Binding this target means covering a patch that asks for two kinds of chemistry at once. Greasy side chains sit beside small hydroxyl-bearing serines, and acidic residues stand close by. A binder has to bury apolar surface here without stranding polar groups or bringing negative charge near the acids. The target is a YdhG-like domain-containing protein from Bacteroidota, and the sequence shown may be one domain of it. The binder is a nanobody, a single antibody domain that makes contact mostly through three loops, CDR1 to CDR3.

Both the complexes and the verdicts are computed: a model builds each interface, and the effect on binding is predicted by scoring it. Nothing here is measured, so whether any of these designs really binds is unknown.

Target sequence: MIRIAEDFITNLPPGEKQLVEALRSIVLSCSPAFVEKLSYGVPYYFLHRRVCFIWPASAGAAGIDEGVLLGFCYGNLLSNEQGLLEIDGRKQVYMITIRELSDIKPELFCEIIHEAILVDEGFRKK

Starting nanobody: DVQLQASGGGSVQAGGSLRLSCVASQNIFPHAILGWYRQVPGSQRERVALIVSSVLYYAGSVEGRFTISRDNAKNSIYLQMNNLKPEDSAVYYCRANYGRIYWGQGTQVTVSS

Backbone model:
């Protein structure tokens, strides 16, 4: 059965739904080549490898009680010039915690995602 | 590539209204981030409004007076500008983020006192 992210979003609590929809649009706007799949029950975005994911608190195991995580699978390879990536002692996966719409910075998030796309391009065999 | 065609600018008296339109050359909805920016000569383009999925963002100087909207079937976005002020005079550009950033050619809005 093909499960698409729209079904996942439809079943989210109202407080998470709008946040996830906005984050999804930002991610997908950065590359038409992204493949969206559910991994661990949440949306992951792939190019050559996993690039990023959207993990609402309601999905469990996120380490947050409320809100939504925008996670970067190779966050350790990103510049973090915007100062938005939360490291929290992690070695590779860095995240941004979004609790309300004002936490979403569309232009800054696009900058981070475009950098992550460039990192992923480095995984392509030459 | 996506081409954006902006229209609807013109001259109006302060307090007047204008509606800007921008048509995309292909269907980039629903995933594109769509918006309107404006530029006064000698300044950088500044964001006026964005659509991110169902979320709308406005510059504080236009909030309550301007409304951004879209019509996915027509590949179009709009900016309804009410209660216009001379400070709103600028060239208005539509912008789409869809794989890369695309800009429309701009449309002049002139508000006289």
């Amino acid at each position: 059965m093909i499960r698409i992210a729209e079904d996942f979003i439809t079943n989210l609590p109202p407080g998470e739904k709008q946040l996830v929809e906005a984050l999804r649009s930002i991610v997908l706007s950065c590359s038409p080549a992204f493949v969206e799949k559910l991994s661990y029950g949440v949306p992951y975005y792939f190019l050559h490898r996993r690039v990023c994911f959207i993990w609402p608190a309601s999905a469990g195991a996120a380490g947050i009680d409320e809100g939504v995580l925008l996670g970067f699978c190779y966050g350790n390879l990103l510049s973090n010039e915007q100062g938005l990536l939360e490291i929290d002692g992690r070695k590779q996966v860095y995240m941004i915690t979004i609790r309300e719409l004002s936490d979403i910075k569309p232009e800054l998030f696009c900058e981070i995602i475009h950098e992550a796309i460039l990192v992923d391009e480095g995984f392509r065999k030459k | 590539d996506v081409q954006l065609q902006a229209s609807g600018g013109g001259s109006v008296q302060a307090g007047g209204s204008l509606r800007l339109s921008c048509v995309a050359s292909q269907n980039i909805f629903p995933h594109a981030i769509l918006g309107w920016y404006r530029q006064v000569p000698g300044s950088q383009r500044e964001r006026v409004a964005l659509i991110v999925s169902s979320v709308l963002y406005y510059a504080g100087s236009v909030e309550g007076r301007f409304t951004i909207s879209r019509d996915n079937a027509k590949n179009s976005i709009y900016l309804q500008m009410n209660n216009l002020k001379p400070e709103d005079s600028a060239v208005y550009y539509c912008r789409a983020n869809y794989g890369r950033i695309y800009w429309g050619q701009g449309t002049q809005v002139t508000v006289s006192s």

Numbering simply counts along each chain and follows no antibody scheme. The target's site is mostly helical. Its apolar members include A22, I26, L28, L101 and P106, its serines S25 and S29, and its acids E21 and E107. In the starting model, the binder's I33 (CDR1) lies against the target's I26 and S29, while L50, V52 and Y57 (CDR2) cover P106. The binder's framework residue R47 forms a salt bridge with E107, and Y37 hydrogen-bonds to the same acid. In CDR3, the backbone of G99 hydrogen-bonds to the backbone of the target's S29.

Each round below tests one or two replacements on the incumbent, the best design so far.

## Round 1: N97->A

This replacement is in CDR3 of the starting design, where asparagine gives way to alanine. It is predicted to be advantageous, and the new design becomes the incumbent. N97 makes only weak contact with the target's S29, C110 and H114; A97 keeps just a light touch on S29. Next door, the binder's Y98 now also rests against the target's P32. A likely reason is size: the smaller side chain gives up little and may let its neighbor settle.

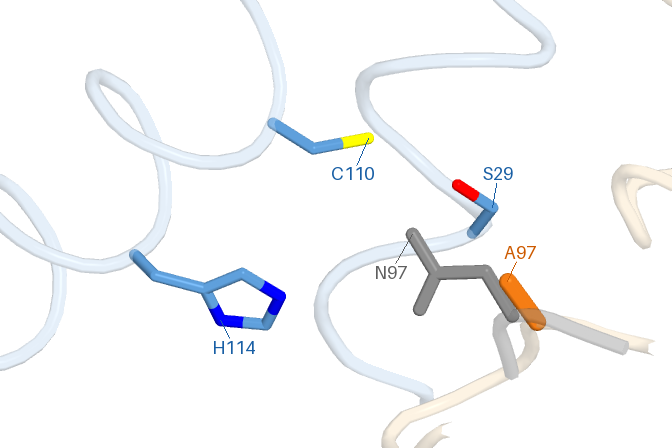
N97->A with the old side chain in gray, the new one in orange, and the target's S29, C110 and H114 in blue. Here and below, any dashes link polar atoms that lie close in one sampled model; a bond that most other predictions lack is treated as absent in the text.

## Round 2: H31->N

In CDR1, histidine becomes asparagine. The change is tolerated: the predicted effect is close to nil, and the incumbent stays. H31 lies against the target's L28, whereas N31 has only slight contact with S25 and S29. Both side chains are polar, which may be why one can stand in for the other, although the contacts themselves do not show why losing L28 costs nothing.

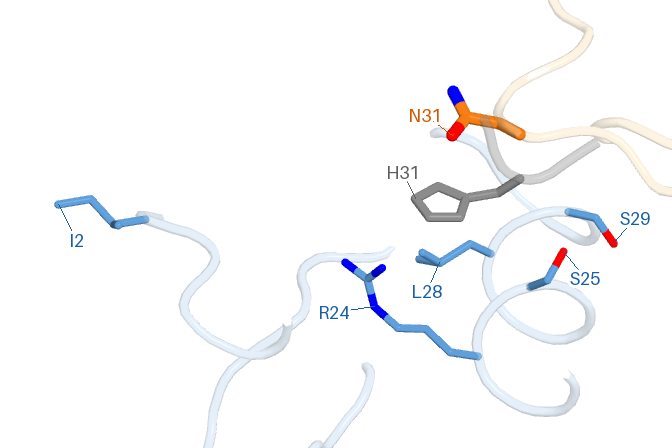
H31->N, drawn with the target's I2, R24, S25, L28 and S29.

## Round 3: Y57->F

In CDR2, tyrosine becomes phenylalanine, which removes a hydroxyl and keeps the ring. The design scores above the incumbent and takes its place. Y57 hydrogen-bonds to the backbone of the target's L101 and covers P106. F57 gives up that bond but reaches both I104 and P106, while the binder's R47 loses some of its packing against E107. The likely gain is a fully apolar ring against an apolar patch, worth more in this prediction than the hydrogen bond.

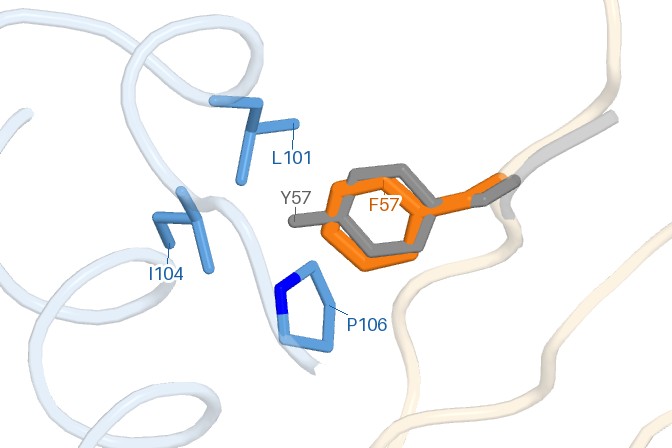
Y57->F, drawn with the target's L101, I104 and P106.

## Round 4: H31->T and V52->A

Two replacements arrive together, one in CDR1 and one in CDR2. The pair is predicted to be strongly damaging, so the incumbent stays. In the incumbent, H31 hydrogen-bonds to the target's S25 and leans on L28; T31 keeps only faint contact with S25 and S29. V52 covers the target's A22, I26 and P106, while A52 only grazes A22 and S25. New hydrogen bonds appear, from the backbone of S53 to S25 and from S54 to E21, but Y98 loses its hold on S29 and P32. The lost apolar cover at position 52 is a plausible cause, but nothing here separates the two replacements.

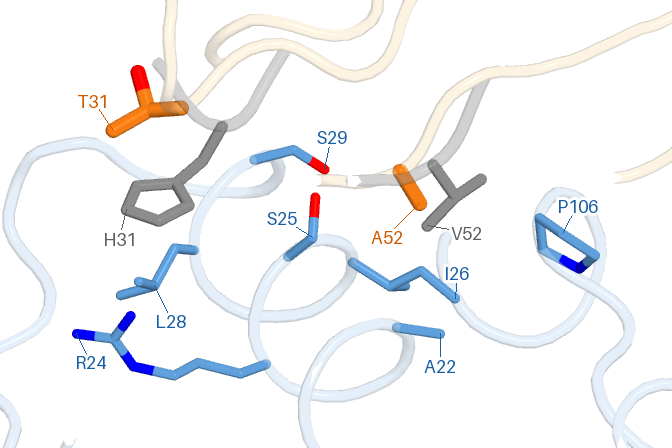
H31->T and V52->A, drawn with the target's A22, R24, S25, I26, L28, S29 and P106.

## Round 5: G99->L

In CDR3, glycine, which has no side chain, becomes leucine. The predicted effect is strongly negative, and the incumbent is retained. The backbone hydrogen bond to the target's S29 survives, and L99 even adds contact with S31 and P32. Meanwhile F57 gains L101, and Y98 loses P32. More contact does not mean a better score here; the added bulk probably disturbs a tight spot.

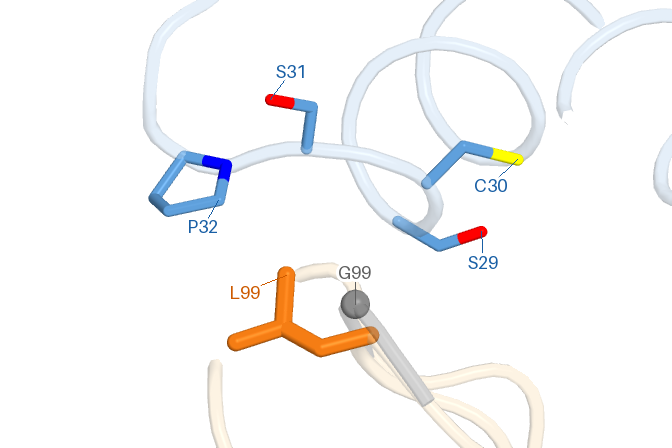
G99->L, drawn with the target's S29, C30, S31 and P32.

## Round 6: I33->V and F57->W

This round pairs a slightly smaller apolar residue in CDR1 with a larger aromatic one in CDR2. Together they score far below the incumbent, which keeps its place. Before the change, I33 sits against the target's I26 and S29, and F57 against I104 and P106. Afterwards the model cannot place the interface with confidence, so there are no reliable new contacts to explain the drop. Nor can the blame be divided between the two positions.

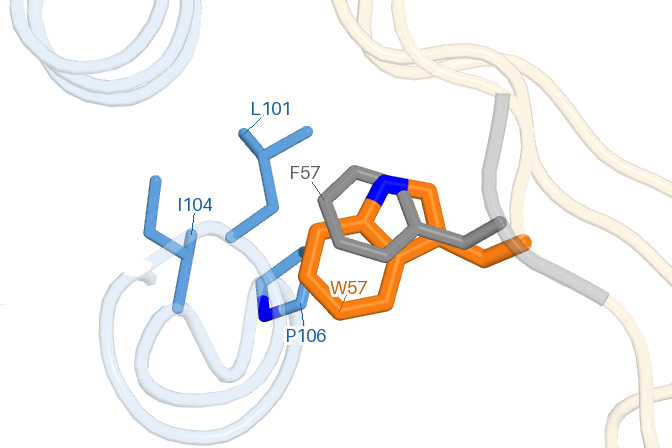
F57->W, drawn with the target's L101, I104 and P106.

## Round 7: F57->Y and Y98->T

Position 57 returns to tyrosine, and in CDR3 the aromatic Y98 becomes the small, polar threonine. The combination is predicted to be severely damaging, and the incumbent holds. Y57 keeps P106 but loses I104; T98 has only a faint contact with S29, where Y98 covered both S29 and P32. Elsewhere, Y37 loses its hydrogen bond to E107 and V55 its contact with Q18, while R47 regains packing on E107. Round 3 already favors phenylalanine over tyrosine at 57, so some loss is expected from that reversal. The loss of the aromatic ring at 98 may add to it, but that replacement is not tested alone.

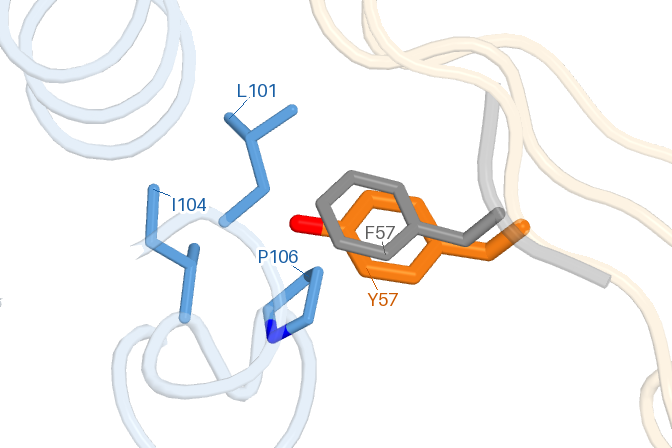
F57->Y, drawn with the target's L101, I104 and P106.

## Round 8: I28->L and S53->A

One apolar residue replaces another in CDR1, and in CDR2 serine loses its hydroxyl to become alanine. The pair is predicted to be advantageous, and the design carrying both becomes the incumbent. Neither I28 nor L28 of the binder has a steady contact with the target. S53 has only light contact with the target's E21 and S25, whereas A53 sits more firmly against E21, and the neighboring S54 now hydrogen-bonds to E21. The contacts point toward position 53, but the gain belongs to the pair, since neither replacement is isolated.

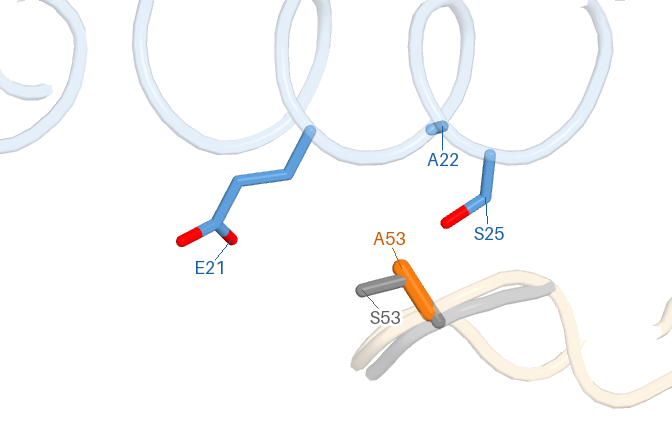
S53->A, drawn with the target's E21, A22 and S25.

## Round 9: A97->S

At the CDR3 position changed in round 1, alanine becomes serine. The replacement is tolerated, scoring level with the incumbent, which remains in place. A97 and S97 both make only slight contact with the target's S29. Serine is nearly as small as alanine, which fits the idea that size matters more than polarity at this position.

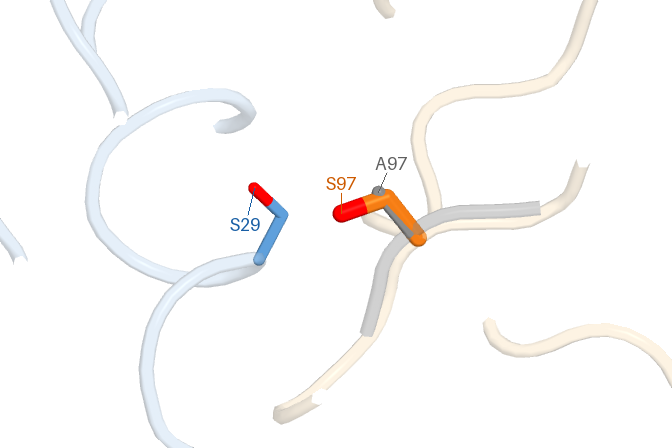
A97->S, drawn with the target's S29.

## Round 10: I33->V

The CDR1 replacement from round 6 now appears by itself, on the newer incumbent. It is predicted to be damaging, and the incumbent stays. I33 touches the target's I26 and S29; V33 keeps I26 and loses S29. Valine is just as apolar but one carbon smaller, so the likely cost is lost reach.

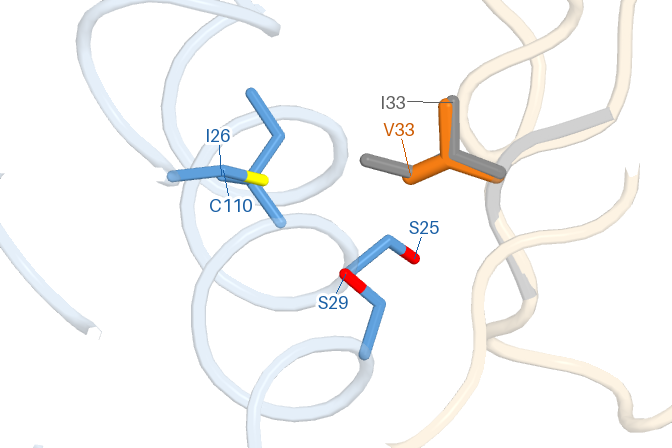
I33->V, drawn with the target's S25, I26, S29 and C110.

## Round 11: I33->N

At the same position, isoleucine becomes the polar asparagine. The design scores far below the incumbent, which is kept. N33 hydrogen-bonds to S25, through both its backbone and its side chain, and to S29, yet the contact with the target's I26 is gone. H31 also loses its hydrogen bond and packing with S25, and Y98 loses S29, although R47 gains packing on E107. The probable lesson is that new polar contacts do not repay the loss of an apolar side chain here.

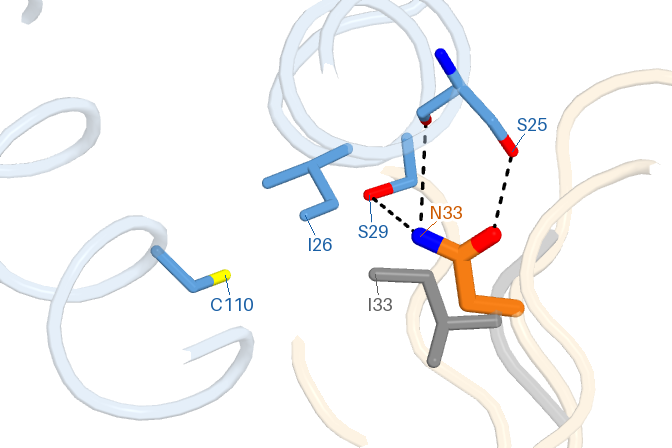
I33->N, drawn with the target's S25, I26, S29 and C110.

## Round 12: G99->R

Glycine in CDR3 becomes arginine, long and positively charged. A strongly negative effect is predicted, so the incumbent does not change. As with leucine in round 5, the backbone hydrogen bond to the target's S29 persists. This time V52 and F57 both lose their contact with P106. Leucine and arginine differ in charge but share bulk, so size is the likelier common problem.

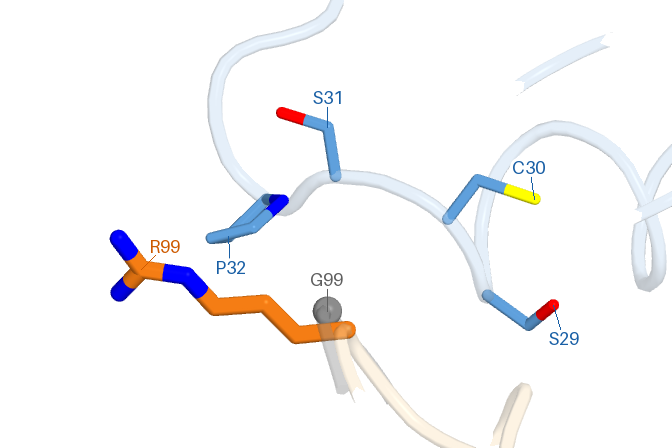
G99->R, drawn with the target's S29, C30, S31 and P32.

## Round 13: A53->V

In CDR2, alanine becomes the larger, still apolar valine. This is predicted to be very damaging, and the incumbent carries on. A53 rests against the target's E21; V53 merely brushes E21 and S25, and the S54 hydrogen bond to E21 disappears. Extra bulk beside an acid and a serine, with no polar group to offer them, is a reasonable suspect.

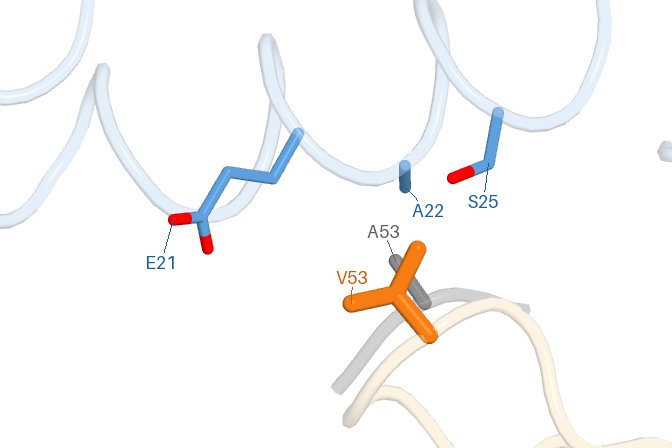
A53->V, drawn with the target's E21, A22 and S25.

## Round 14: S54->T

Serine becomes threonine at the next CDR2 position, keeping the hydroxyl and adding a methyl group. The replacement is tolerated, with no real change predicted and the incumbent unmoved. S54 hydrogen-bonds to the target's E21, while T54 has only slight contact with Q18 and E21. That hydrogen bond therefore seems dispensable, and its loss in round 13 is unlikely to account for that large drop alone.

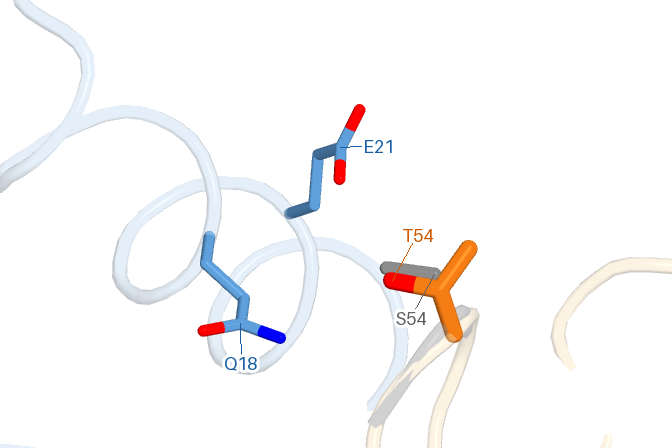
S54->T, drawn with the target's Q18 and E21.

## Round 15: I33->H

Isoleucine at position 33 becomes histidine, a polar ring. It scores far below the incumbent, which stays. I33 lies against the target's I26 and S29, but the model with H33 is too uncertain to read contacts from. The contacts therefore cannot explain the result, though it agrees with asparagine's poor showing at this position.

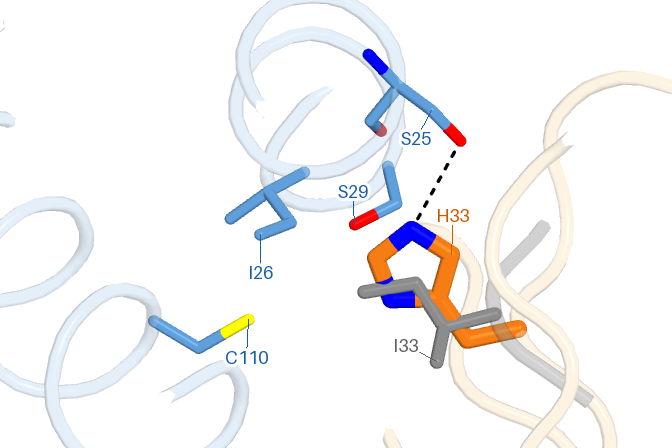
I33->H, drawn with the target's S25, I26, S29 and C110.

## Round 16: L50->D

In CDR2, apolar leucine becomes negatively charged aspartate. The predicted effect is negative, and the incumbent is unchanged. L50 covers the target's P106; D50 loses that contact and places its charge near the target's E107, which is also negative. Repulsion between like charges is the likely reason, along with the lost apolar cover. S54 loses its bond to E21 as well, which round 14 suggests matters little.

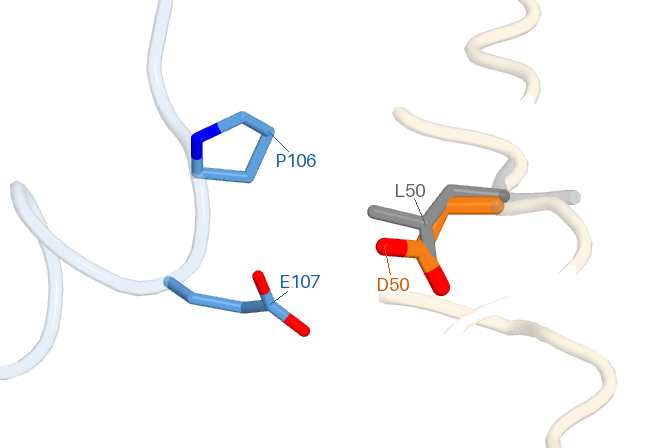
L50->D, drawn with the target's P106 and E107.

## Round 17: A53->T

Position 53 now takes threonine, close to valine in size but carrying a hydroxyl. It is predicted to be damaging, though less drastically than valine, and the incumbent remains. T53 touches both E21 and S25 of the target, one more residue than A53 does, while S54 again loses its hydrogen bond to E21. Since both larger side chains score below alanine, size is probably the shared fault.

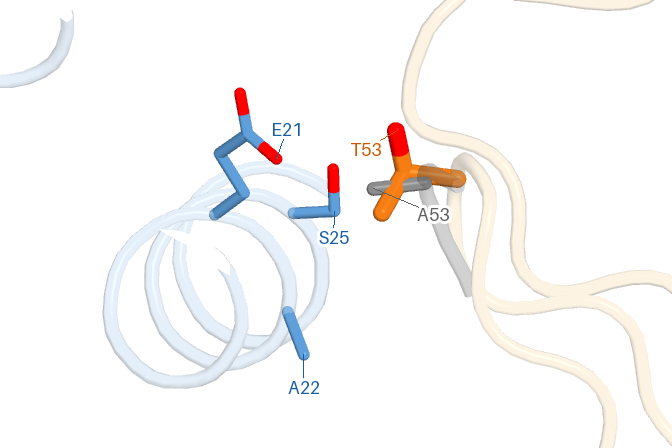
A53->T, drawn with the target's E21, A22 and S25.

## Round 18: I33->Y

Isoleucine at 33 becomes tyrosine, a much larger aromatic residue. The outcome is predicted to be strongly damaging, and the incumbent stands. Y33 keeps I26 and S29 and adds the target's P106 and C110. In exchange, H31 loses its hydrogen bond and packing with S25, and V52 loses P106. The large ring probably displaces neighbors that were already well placed.

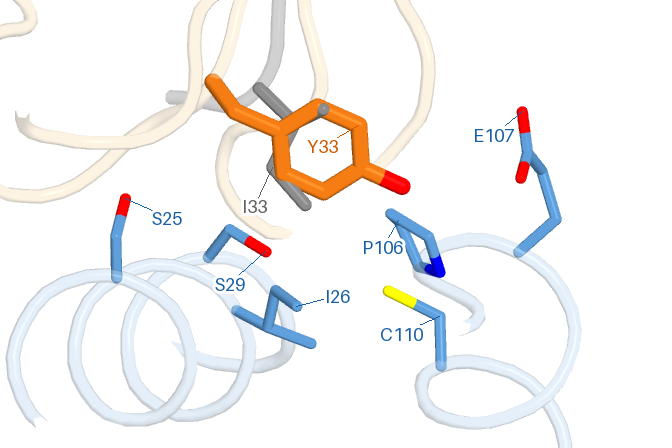
I33->Y, drawn with the target's S25, I26, S29, P106, E107 and C110.

## The best design

The best design overall is the incumbent from round 8. It carries four replacements: I28->L, S53->A, Y57->F and N97->A. It is predicted to be far better than the starting nanobody, and its modelled interface is confident.

Best nanobody: DVQLQASGGGSVQAGGSLRLSCVASQNLFPHAILGWYRQVPGSQRERVALIVASVLFYAGSVEGRFTISRDNAKNSIYLQMNNLKPEDSAVYYCRAAYGRIYWGQGTQVTVSS

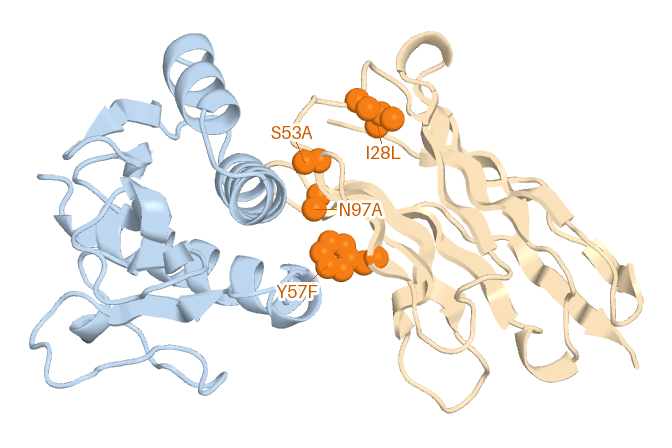
The whole complex, with the target in pale blue, the binder in pale orange, and the side chains that differ from the start as orange spheres.

## What this target wants from a binder

The predictions favor a snug apolar core. Position 33 wants isoleucine: valine scores lower, and asparagine, histidine and tyrosine much lower. Position 57 favors phenylalanine over tyrosine against the target's I104 and P106; tryptophan was tried only alongside a change at 33, so its own effect is unknown. Position 50 favors leucine over aspartate, in keeping with the nearby P106 and E107. V52 appears to supply useful apolar cover, but its only test came with a change at 31.

Small residues matter where the fit seems tight. Position 99 favors glycine over leucine or arginine, and position 97 accepts alanine or serine over asparagine. At 53, alanine is preferred to valine or threonine; its advantage over serine was seen only together with I28->L.

Some positions are more forgiving. Asparagine is tolerated at 31, at least in the early design, and threonine at 54. An aromatic residue at 98 looks helpful, though its replacement was never isolated. Y37 and R47, which hold the target's E107, and V55, beside Q18 and L101, were never varied, so keeping them is a cautious choice rather than a tested one.

What the predictions advise against is bulk at 53 or 99, polar groups at 33, and negative charge near E107. They also warn against counting contacts: several replacements gain new ones and still score below the incumbent.